Tuning a nanobody against an HxlR-type helix-turn-helix protein

The nanobody covers a mostly helical surface of its target, an HTH hxlR-type domain-containing protein, where hydrophobic side chains lie beside polar and acidic ones and a loop runs along one edge. All structures and outcomes here are computed, and none has been measured.

Target: MKEPKLHCPLTFAVKAISGKWKLFILSVLSNGDTKRYGEIKRDCENITEKMLTSQLRELENDDIINRKVYAEVPPKVEYSLTERGKKLCLIFDPLYEWGVDYIKDIKPDQAYLLNQKKSETS

Starting nanobody: QVQLVESGGGLVQAGGSLRLSCAVSGRTSSIRTIGWFRQAPGKEREFVAGIRWRGTTTYVADSAKGRFTISRDNAKNSVYLQMDSLKPEDTALYYCAAEASLFGDPYLEEDRVNYWGQGTQVTVSS

In silico complex, binder last:
């Protein structure tokens, strides 16, 4: 096998948030709202349906998001953070601060990210 | 649900100082960034200063840089705006504002604010 084995809680935690779009999906849900599939897809600009479906499935399997199906015709499906997901989002706060220092010290060409002005939204 | 309650506004002479407070209650774990906006009569509401709710990163608007300082006291669930060297053009209704977005930065944008206070009046006389 060429992959490292998952031998500690840290490697499990990193793997659970590993995914091209997982942080963006979590951001869409982080205000506590429930969202339907189409709303998440719209808010995660440029994500494909295949990618969104797989990323949502992984997050659900890890108990980070909740998927609720309403018994109606056609079925309504909604997504929200679980309590585990809410706790995970709190862990990103110190990571954000680390990222600020990292950009300032190591990636100064990315410093525009530290002063986000209203420049491109409609 | 999060509630934001401002206090500390008042009348002050130019060159003076005021400290605004924003008391935060409710589901405080849901907010990521908190800060201050202000609105002078007949003008659009504008950003003044912001801070990460659980961090040290801050931003202060150019019009207030060097004169205003934002700080936080987590034990009191409060955010403060220390305003020094006040000018008549600082006269405005000052709003506490909070954003819940995971990607929220201390430079808050009005359309991304999730929670607003009712405002506290600051009046700077010449």
């Amino acid at each position: 096998m060429k992959e490292p084995k998952l031998h500690c809680p840290l490697t499990f935690a990193v793997k659970a948030i590993s995914g091209k779009w997982k942080l963006f999906i979590l951001s869409v849900l982080s205000n506590g709202d429930t969202k339907r599939y189409g709303e998440i897809k719209r808010d995660c600009e440029n994500i494909t349906e295949k990618m969104l479906t797989s990323q949502l499935r992984e997050l659900e399997n890890d108990d980070i998001i909740n998927r609720k199906v309403y018994a109606e015709v056609p079925p309504k499906v909604e997504y929200s953070l679980t309590e585990r997901g809410k706790k995970l989002c709190l862990i990103f706060d110190p990571l954000y601060e680390w990222g600020v220092d990292y950009i300032k010290d190591i990636k100064p060409d990315q410093a525009y990210l530290l002063n986000q002005k209203k420049s491109e939204t409609s | 649900q999060v509630q934001l309650v401002e206090s500390g506004g008042g009348l002050v002479q130019a060159g003076g100082s005021l400290r605004l407070s924003c008391a935060v209650s409710g589901r405080t774990s849901s907010i990521r960034t908190i800060g201050w906006f202000r609105q002078a009569p007949g003008k659009e509401r504008e950003f003044v200063a912001g801070i990460r709710w659980r961090g040290t990163t801050t931003y202060v608007a150019d019009s207030a840089k060097g004169r205003f300082t934002i700080s936080r006291d987590n034990a009191k669930n409060s955010v403060y705006l220390q305003m020094d060297s006040l000018k008549p053009e600082d006269t405005a209704l000052y709003y506490c504002a909070a954003e819940a977005s995971l990607f929220g930065d201390p430079y808050l944008e009005e359309d991304r604010v999730n929670y607003w206070g009712q405002g506290t009046q600051v009046t700077v006389s010449s």

Numbering runs sequentially along each chain, without an antibody scheme. Each step mutates the template, meaning the best design so far, and is compared with it.

Step 1 is Ser101→Arg in CDR3, and predicted binding is weaker. The serine hydrogen-bonds to the target's Ser27. A long, charged arginine may be hard to fit in its place, but the variant has no reliable pose to check this against.

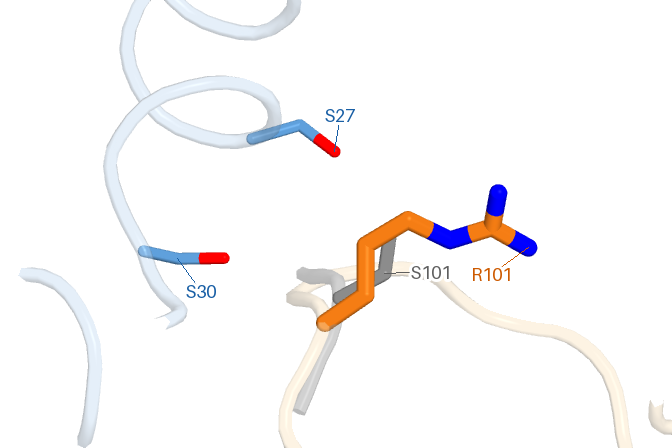
Ser101→Arg near the target's Ser27 and Ser30, with the old side chain gray, the new one orange and target residues blue. Here and below, any dashes link polar atoms that lie close in one sampled model; the text follows the consensus of the predictions, so the two can differ.

Step 2 pairs Arg54→Val in CDR2 with Tyr115→Gln in CDR3, giving a poorer predicted binder. Arg54 forms a salt bridge with the target's Asp93, while Tyr115 only grazes the target's Asn31. Losing the charge pair is the likelier cause, though the mutations are not separated and the new pose is uncertain.

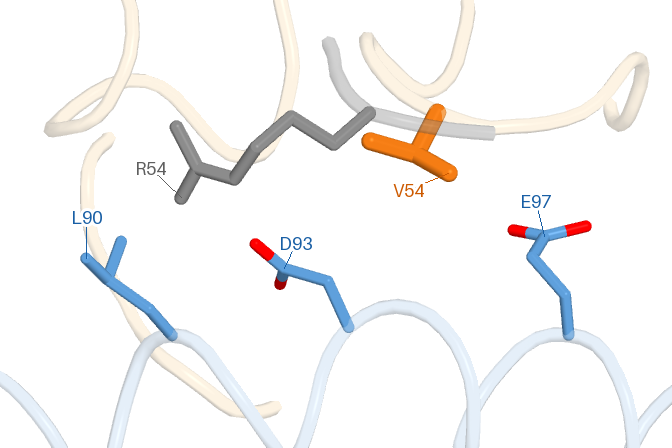
Arg54→Val with the target's Leu90, Asp93 and Glu97.

Step 3 makes Leu102→Phe and Tyr107→Phe in CDR3. Predicted binding is weaker. Leu102 nestles among the target's Leu26, Ser27, Ser30, Cys89 and Phe92, and Tyr107 rests on the target's Gln116 and Lys117. The variant cannot be placed with confidence; perhaps a rigid ring is too bulky for the leucine's niche.

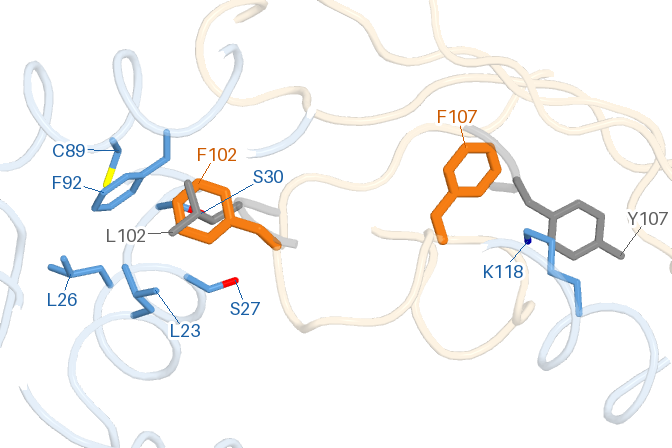
Leu102→Phe and Tyr107→Phe, with target residues including Leu26, Cys89, Phe92 and Lys118.

In step 4, Phe103→Arg and Tyr115→Phe, both in CDR3, weaken predicted binding. Phe103 lies against the target's Leu23, Phe24 and Ser27, a largely greasy patch that would offer a charge little. That is an inference, since Tyr115 changes too and no dependable pose emerges.

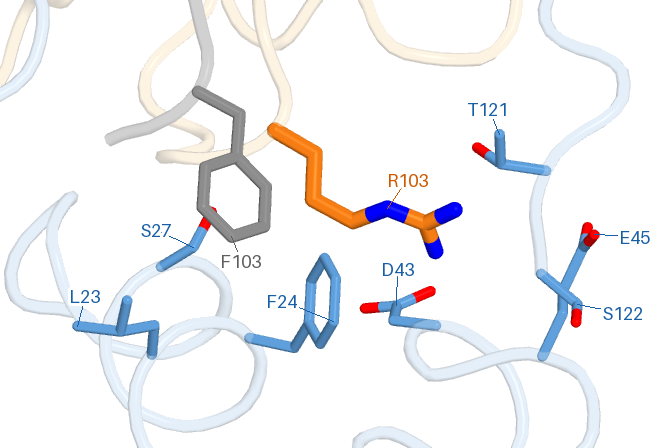
Phe103→Arg with target residues including Leu23, Phe24 and Ser27.

Step 5 combines Ser29→Asp in CDR1 with Asp105→Leu in CDR3, and predicted binding is stronger. Position 29 loosens its contact with the target's Leu90. Asp105 brushed the target's Tyr96 and Gln116, whereas the leucine brushes Tyr96, Leu113 and Leu114, plausibly better company for a nonpolar side chain. The nanobody's Gly104 gains a backbone hydrogen bond to that Tyr96, although its Arg32 stops packing against the target's Cys89. Both mutations enter the template.

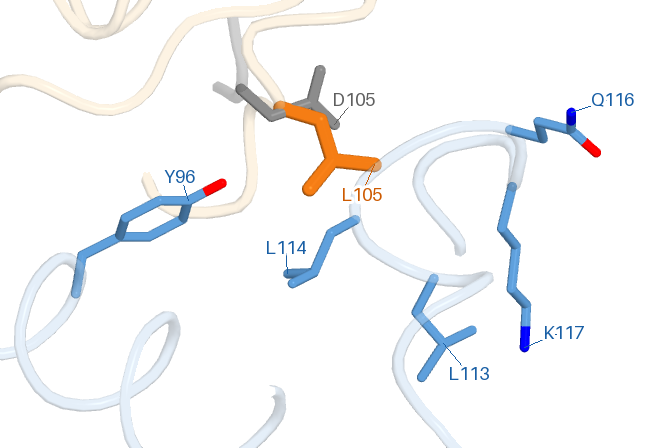
Asp105→Leu with target residues including Tyr96, Leu113 and Leu114.

Step 6, Gly55→Asp with Tyr59→Arg in CDR2, yields a much poorer predicted binder. Gly55 sits at the edge of the target's Glu97, and Tyr59 leans on the target's Asn115. An aspartate could repel that glutamate or strain the loop, but without a trustworthy pose neither mutation can be singled out.

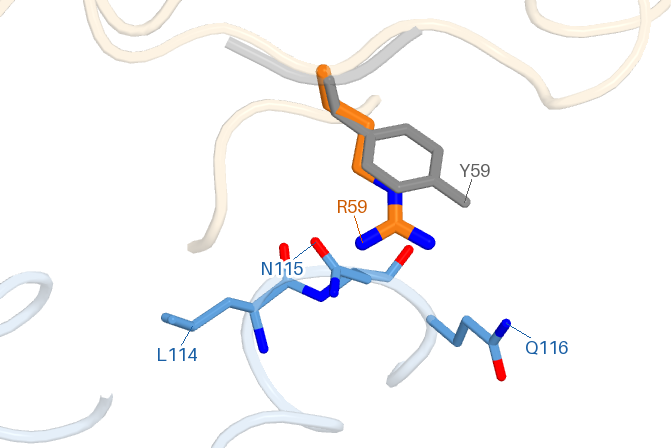
Tyr59→Arg, laid onto the earlier design's pose, with the target's Leu114, Asn115 and Gln116.

Step 7 tries Ser101→Arg on the current template, and predicted binding is weaker. The serine's hydrogen bond to the target's Ser27 gives way to glancing contacts with Ser27, Ser30 and Asp43. The neighboring Leu102 also stops packing against the target's Ser30, so the arginine seems to disturb the loop for little return.

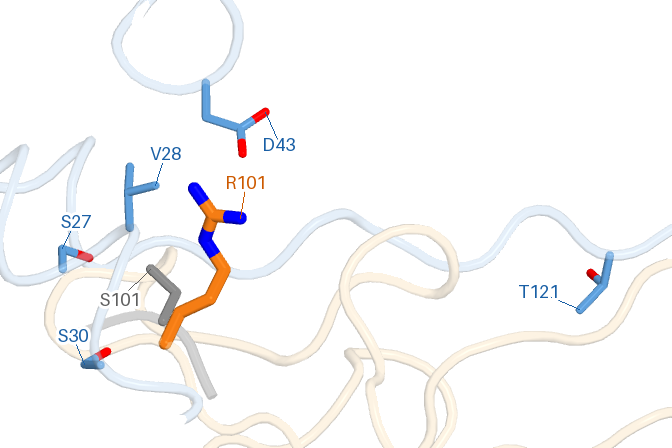
Ser101→Arg with target residues including Ser27, Ser30 and Asp43.

Step 8 is Phe103→Tyr alone. Predicted binding is much weaker, and the pose is unresolved. The only addition is a hydroxyl, which suggests that the patch formed by the target's Leu23, Phe24 and Ser27 lacks room or a hydrogen-bonding partner for it.

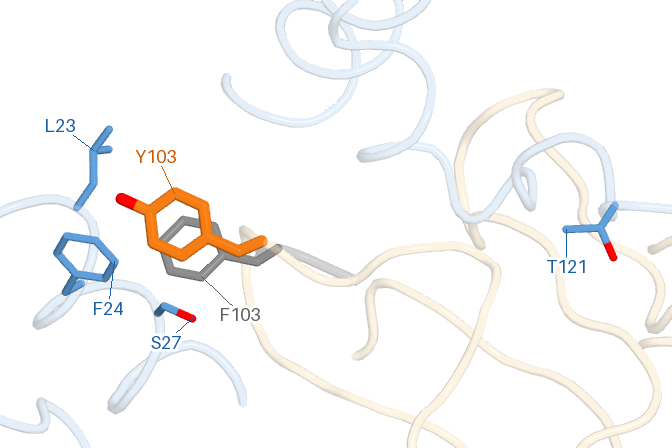
Phe103→Tyr with target residues including Leu23, Phe24 and Ser27.

With Ala100→Asn and Tyr107→Glu in CDR3, step 9 produces a better predicted binder. Position 100 still packs against the target's Asn31 but gives up a backbone hydrogen bond to Ser30. Tyr107 was resting on the target's Asn115; Glu107 instead packs and hydrogen-bonds with Gln116, using backbone as well as side chain. The nanobody's Leu105 settles against Asn115 and Gln116, and its Arg32 bonds to the backbone of the target's Cys89, while Leu102 loses its packing on the target's Ser30. Firmer attachment to the target's loop may explain the gain, and both mutations are kept.

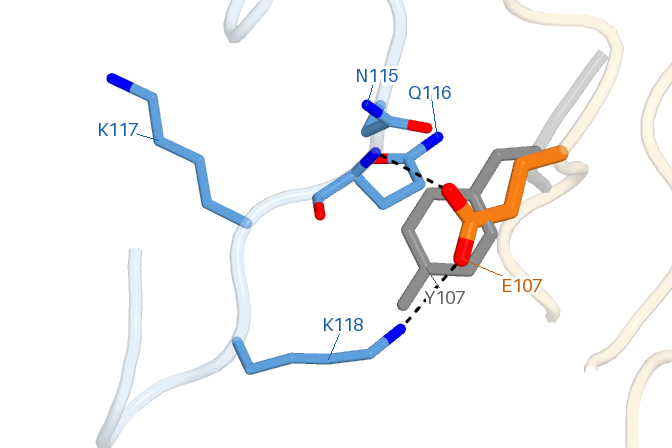
Tyr107→Glu beside the target's loop from Asn115 to Lys118.

Step 10 brings Tyr59→Gly and Phe103→Trp, and predicted binding is far weaker. Position 59 loses a marginal contact with the target's Asn115. Of the phenylalanine's three target partners, tryptophan keeps only Phe24. Glu107 picks up Asn115, but the hydrogen bonds from Leu102 to the target's Ser30 and from Arg32 to its Cys89 disappear, as if the larger ring unseats the nanobody.

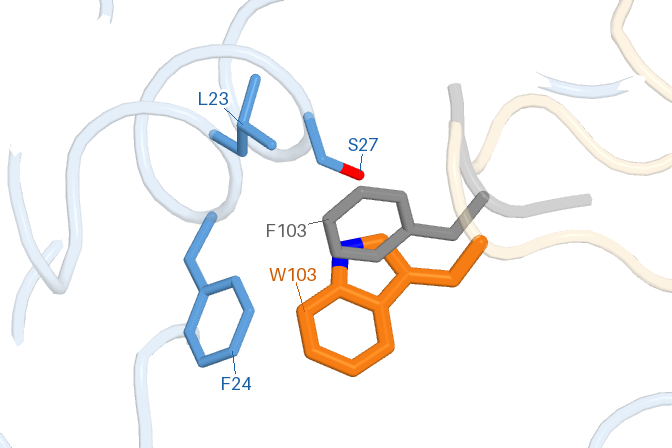
Phe103→Trp with the target's Leu23, Phe24 and Ser27.

Step 11 makes Thr56→Ser in CDR2 and Ser101→Thr in CDR3. The result is a poorer predicted binder. Position 56 keeps its backbone hydrogen bond to the target's Glu97 but loses the side-chain one, and position 101 skims the target's Ser27 and Ser30 as before. The lost bond is the visible difference, though not a proven cause.

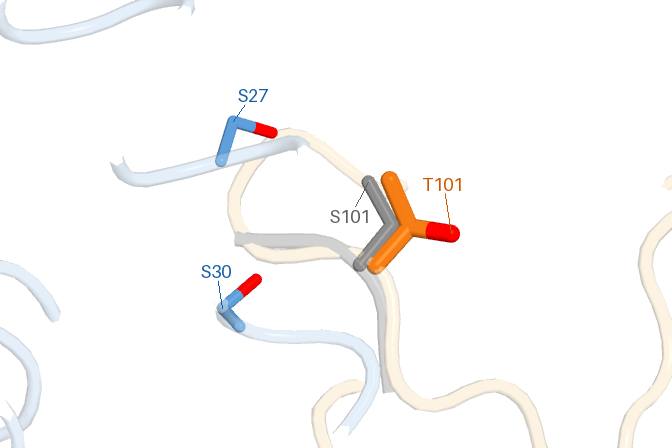
Ser101→Thr with the target's Ser27 and Ser30.

Step 12 combines Arg32→Asn in CDR1 with Asn100→Ala, Leu105→Asn and Glu107→Asn in CDR3, and predicted binding is much weaker. Position 32 loses its salt bridge to the target's Asp93 and its bond to Cys89. Asn105 trades packing along the target's Leu114, Asn115 and Gln116 for a hydrogen bond to the Leu114 backbone, and Asn107 shifts from Gln116 to Lys117. Ala100 regains its bond to the target's Ser30, and other contacts form with the target's Lys117 and Lys118, but these apparently cannot offset the losses.

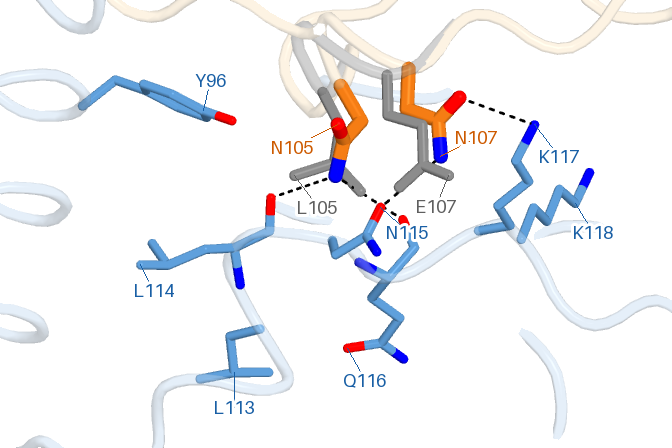
Leu105→Asn and Glu107→Asn with the target's Tyr96 and Leu113 through Lys118.

In step 13, Asp29→Glu in CDR1 and Thr56→Ile in CDR2 leave predicted binding about the same, and the template stays. Position 29 eases away from the target's Leu90. Isoleucine keeps only the backbone bond to the target's Glu97, just as serine did, so the side-chain bond alone is a doubtful explanation for step 11.

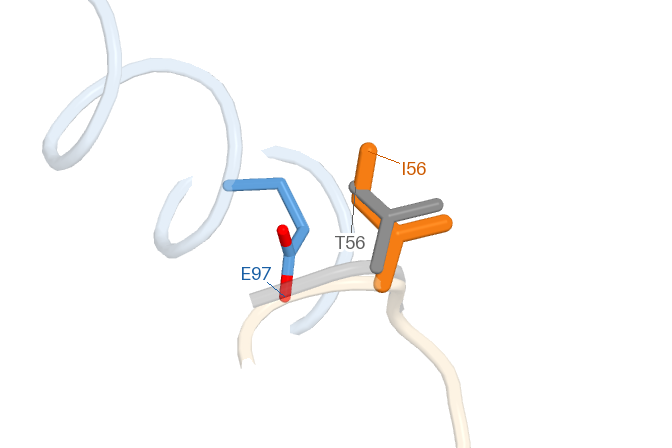
Thr56→Ile beside the target's Glu97.

Step 14 makes Ser30→Gly and Ile34→Val in CDR1, plus Ser101→Arg and Gly104→Ala in CDR3. Predicted binding is stronger, and all four carry forward. Neither CDR1 position has a lasting target contact. Arg101 grazes the target's Ser27 and Ser30, as the serine did, and also Asn31. Position 104 goes from a backbone bond with the target's Tyr96 to a light touch, while Phe103 gains a backbone bond to the target's Ser27. Arginine alone was unfavorable on earlier templates, so its effect may depend on the surrounding loops, or the other mutations may outweigh it.

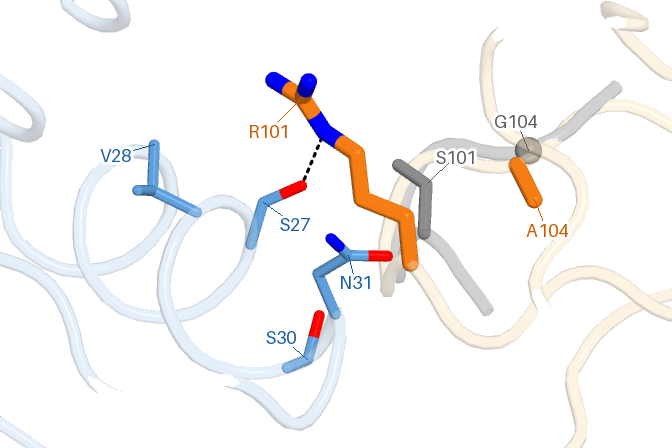
Ser101→Arg and Gly104→Ala with the target's Ser27, Val28, Ser30 and Asn31.

Step 15 pairs Gly55→Leu in CDR2 with Arg101→Lys in CDR3, making a far poorer predicted binder with no convincing pose. Both original residues make only light contact, Gly55 with the target's Glu97 and Arg101 around its Ser30. Acidic and hydrophobic replacements at 55 have now both accompanied large losses, hinting that the loop needs glycine's small size or flexibility, though neither was tested alone.

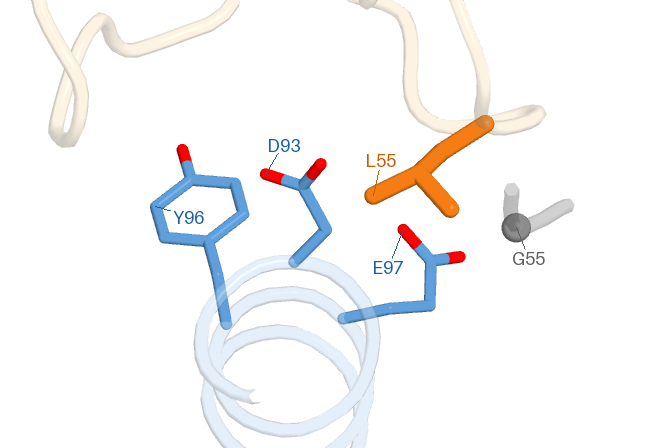
Gly55→Leu with the target's Asp93, Tyr96 and Glu97.

Step 16 tests Phe103→Trp by itself, and predicted binding is weaker. The ring keeps the target's Leu23 and Ser27 but loses Phe24, along with the backbone bond to Ser27. The nanobody's Arg52 also loses a salt bridge to the target's Glu97, and its Asn114 a bond to the target's Asn31. Extra bulk here appears to disturb the wider interface.

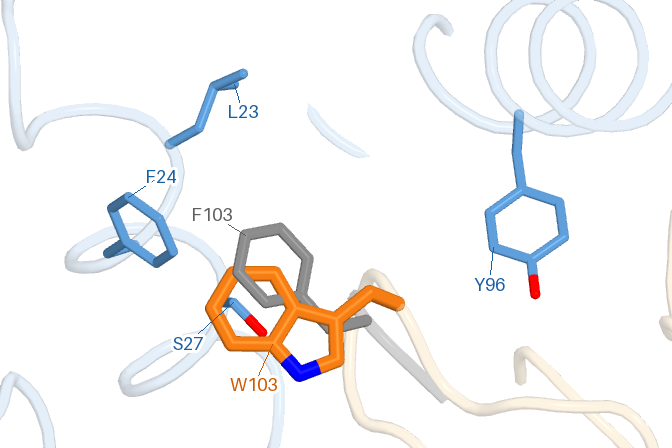
Phe103→Trp with the target's Leu23, Phe24, Ser27 and Tyr96.

Step 17, Thr33→Val in CDR1, gives a better predicted binder and is kept. Neither residue has a steady contact with the target, so contacts do not explain the gain. Swapping a hydroxyl for a methyl might improve packing within the nanobody.

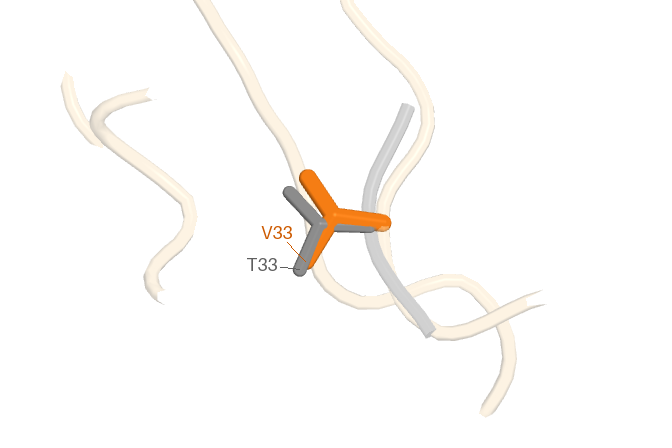
Thr33→Val, with no target residue close enough to be drawn.

That design is the best overall, with a confidently modelled interface and far stronger predicted binding than the start. It carries Ser29→Asp, Ser30→Gly, Thr33→Val, Ile34→Val, Ala100→Asn, Ser101→Arg, Gly104→Ala, Asp105→Leu and Tyr107→Glu.

Final nanobody: QVQLVESGGGLVQAGGSLRLSCAVSGRTDGIRVVGWFRQAPGKEREFVAGIRWRGTTTYVADSAKGRFTISRDNAKNSVYLQMDSLKPEDTALYYCAAENRLFALPELEEDRVNYWGQGTQVTVSS

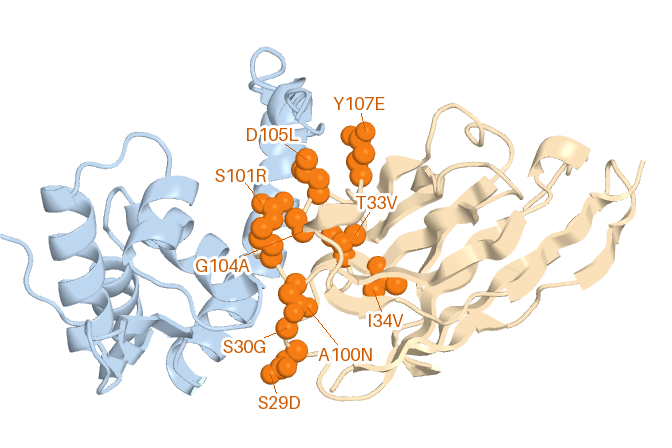
The final complex, with the target pale blue, the nanobody pale orange and side chains that differ from the start as orange spheres.

For this target, the predictions favor a closely fitted hydrophobic pair in CDR3: Leu102 among the target's Leu26, Cys89 and Phe92, and Phe103 against its Leu23 and Phe24. They also favor arginines at 32, 52 and 54 around the target's Asp93, with Arg52 and the threonines at 56 and 57 engaging its Glu97. Along the target's Leu114 to Gln116, the preferred combination is a nonpolar Leu105 and a hydrogen-bonding Glu107, while the nanobody's Asn100 and Asn114 hold the target's Asn31.

The clearest thing to avoid is a larger or more polar side chain at 103. On evidence from combined mutations, the predictions also disfavor enlarging Leu102, replacing Gly55 or removing the arginines that pair with Asp93. Position 101 is best judged afresh on each template, and positions off the interface, such as 33, can still strengthen predicted binding.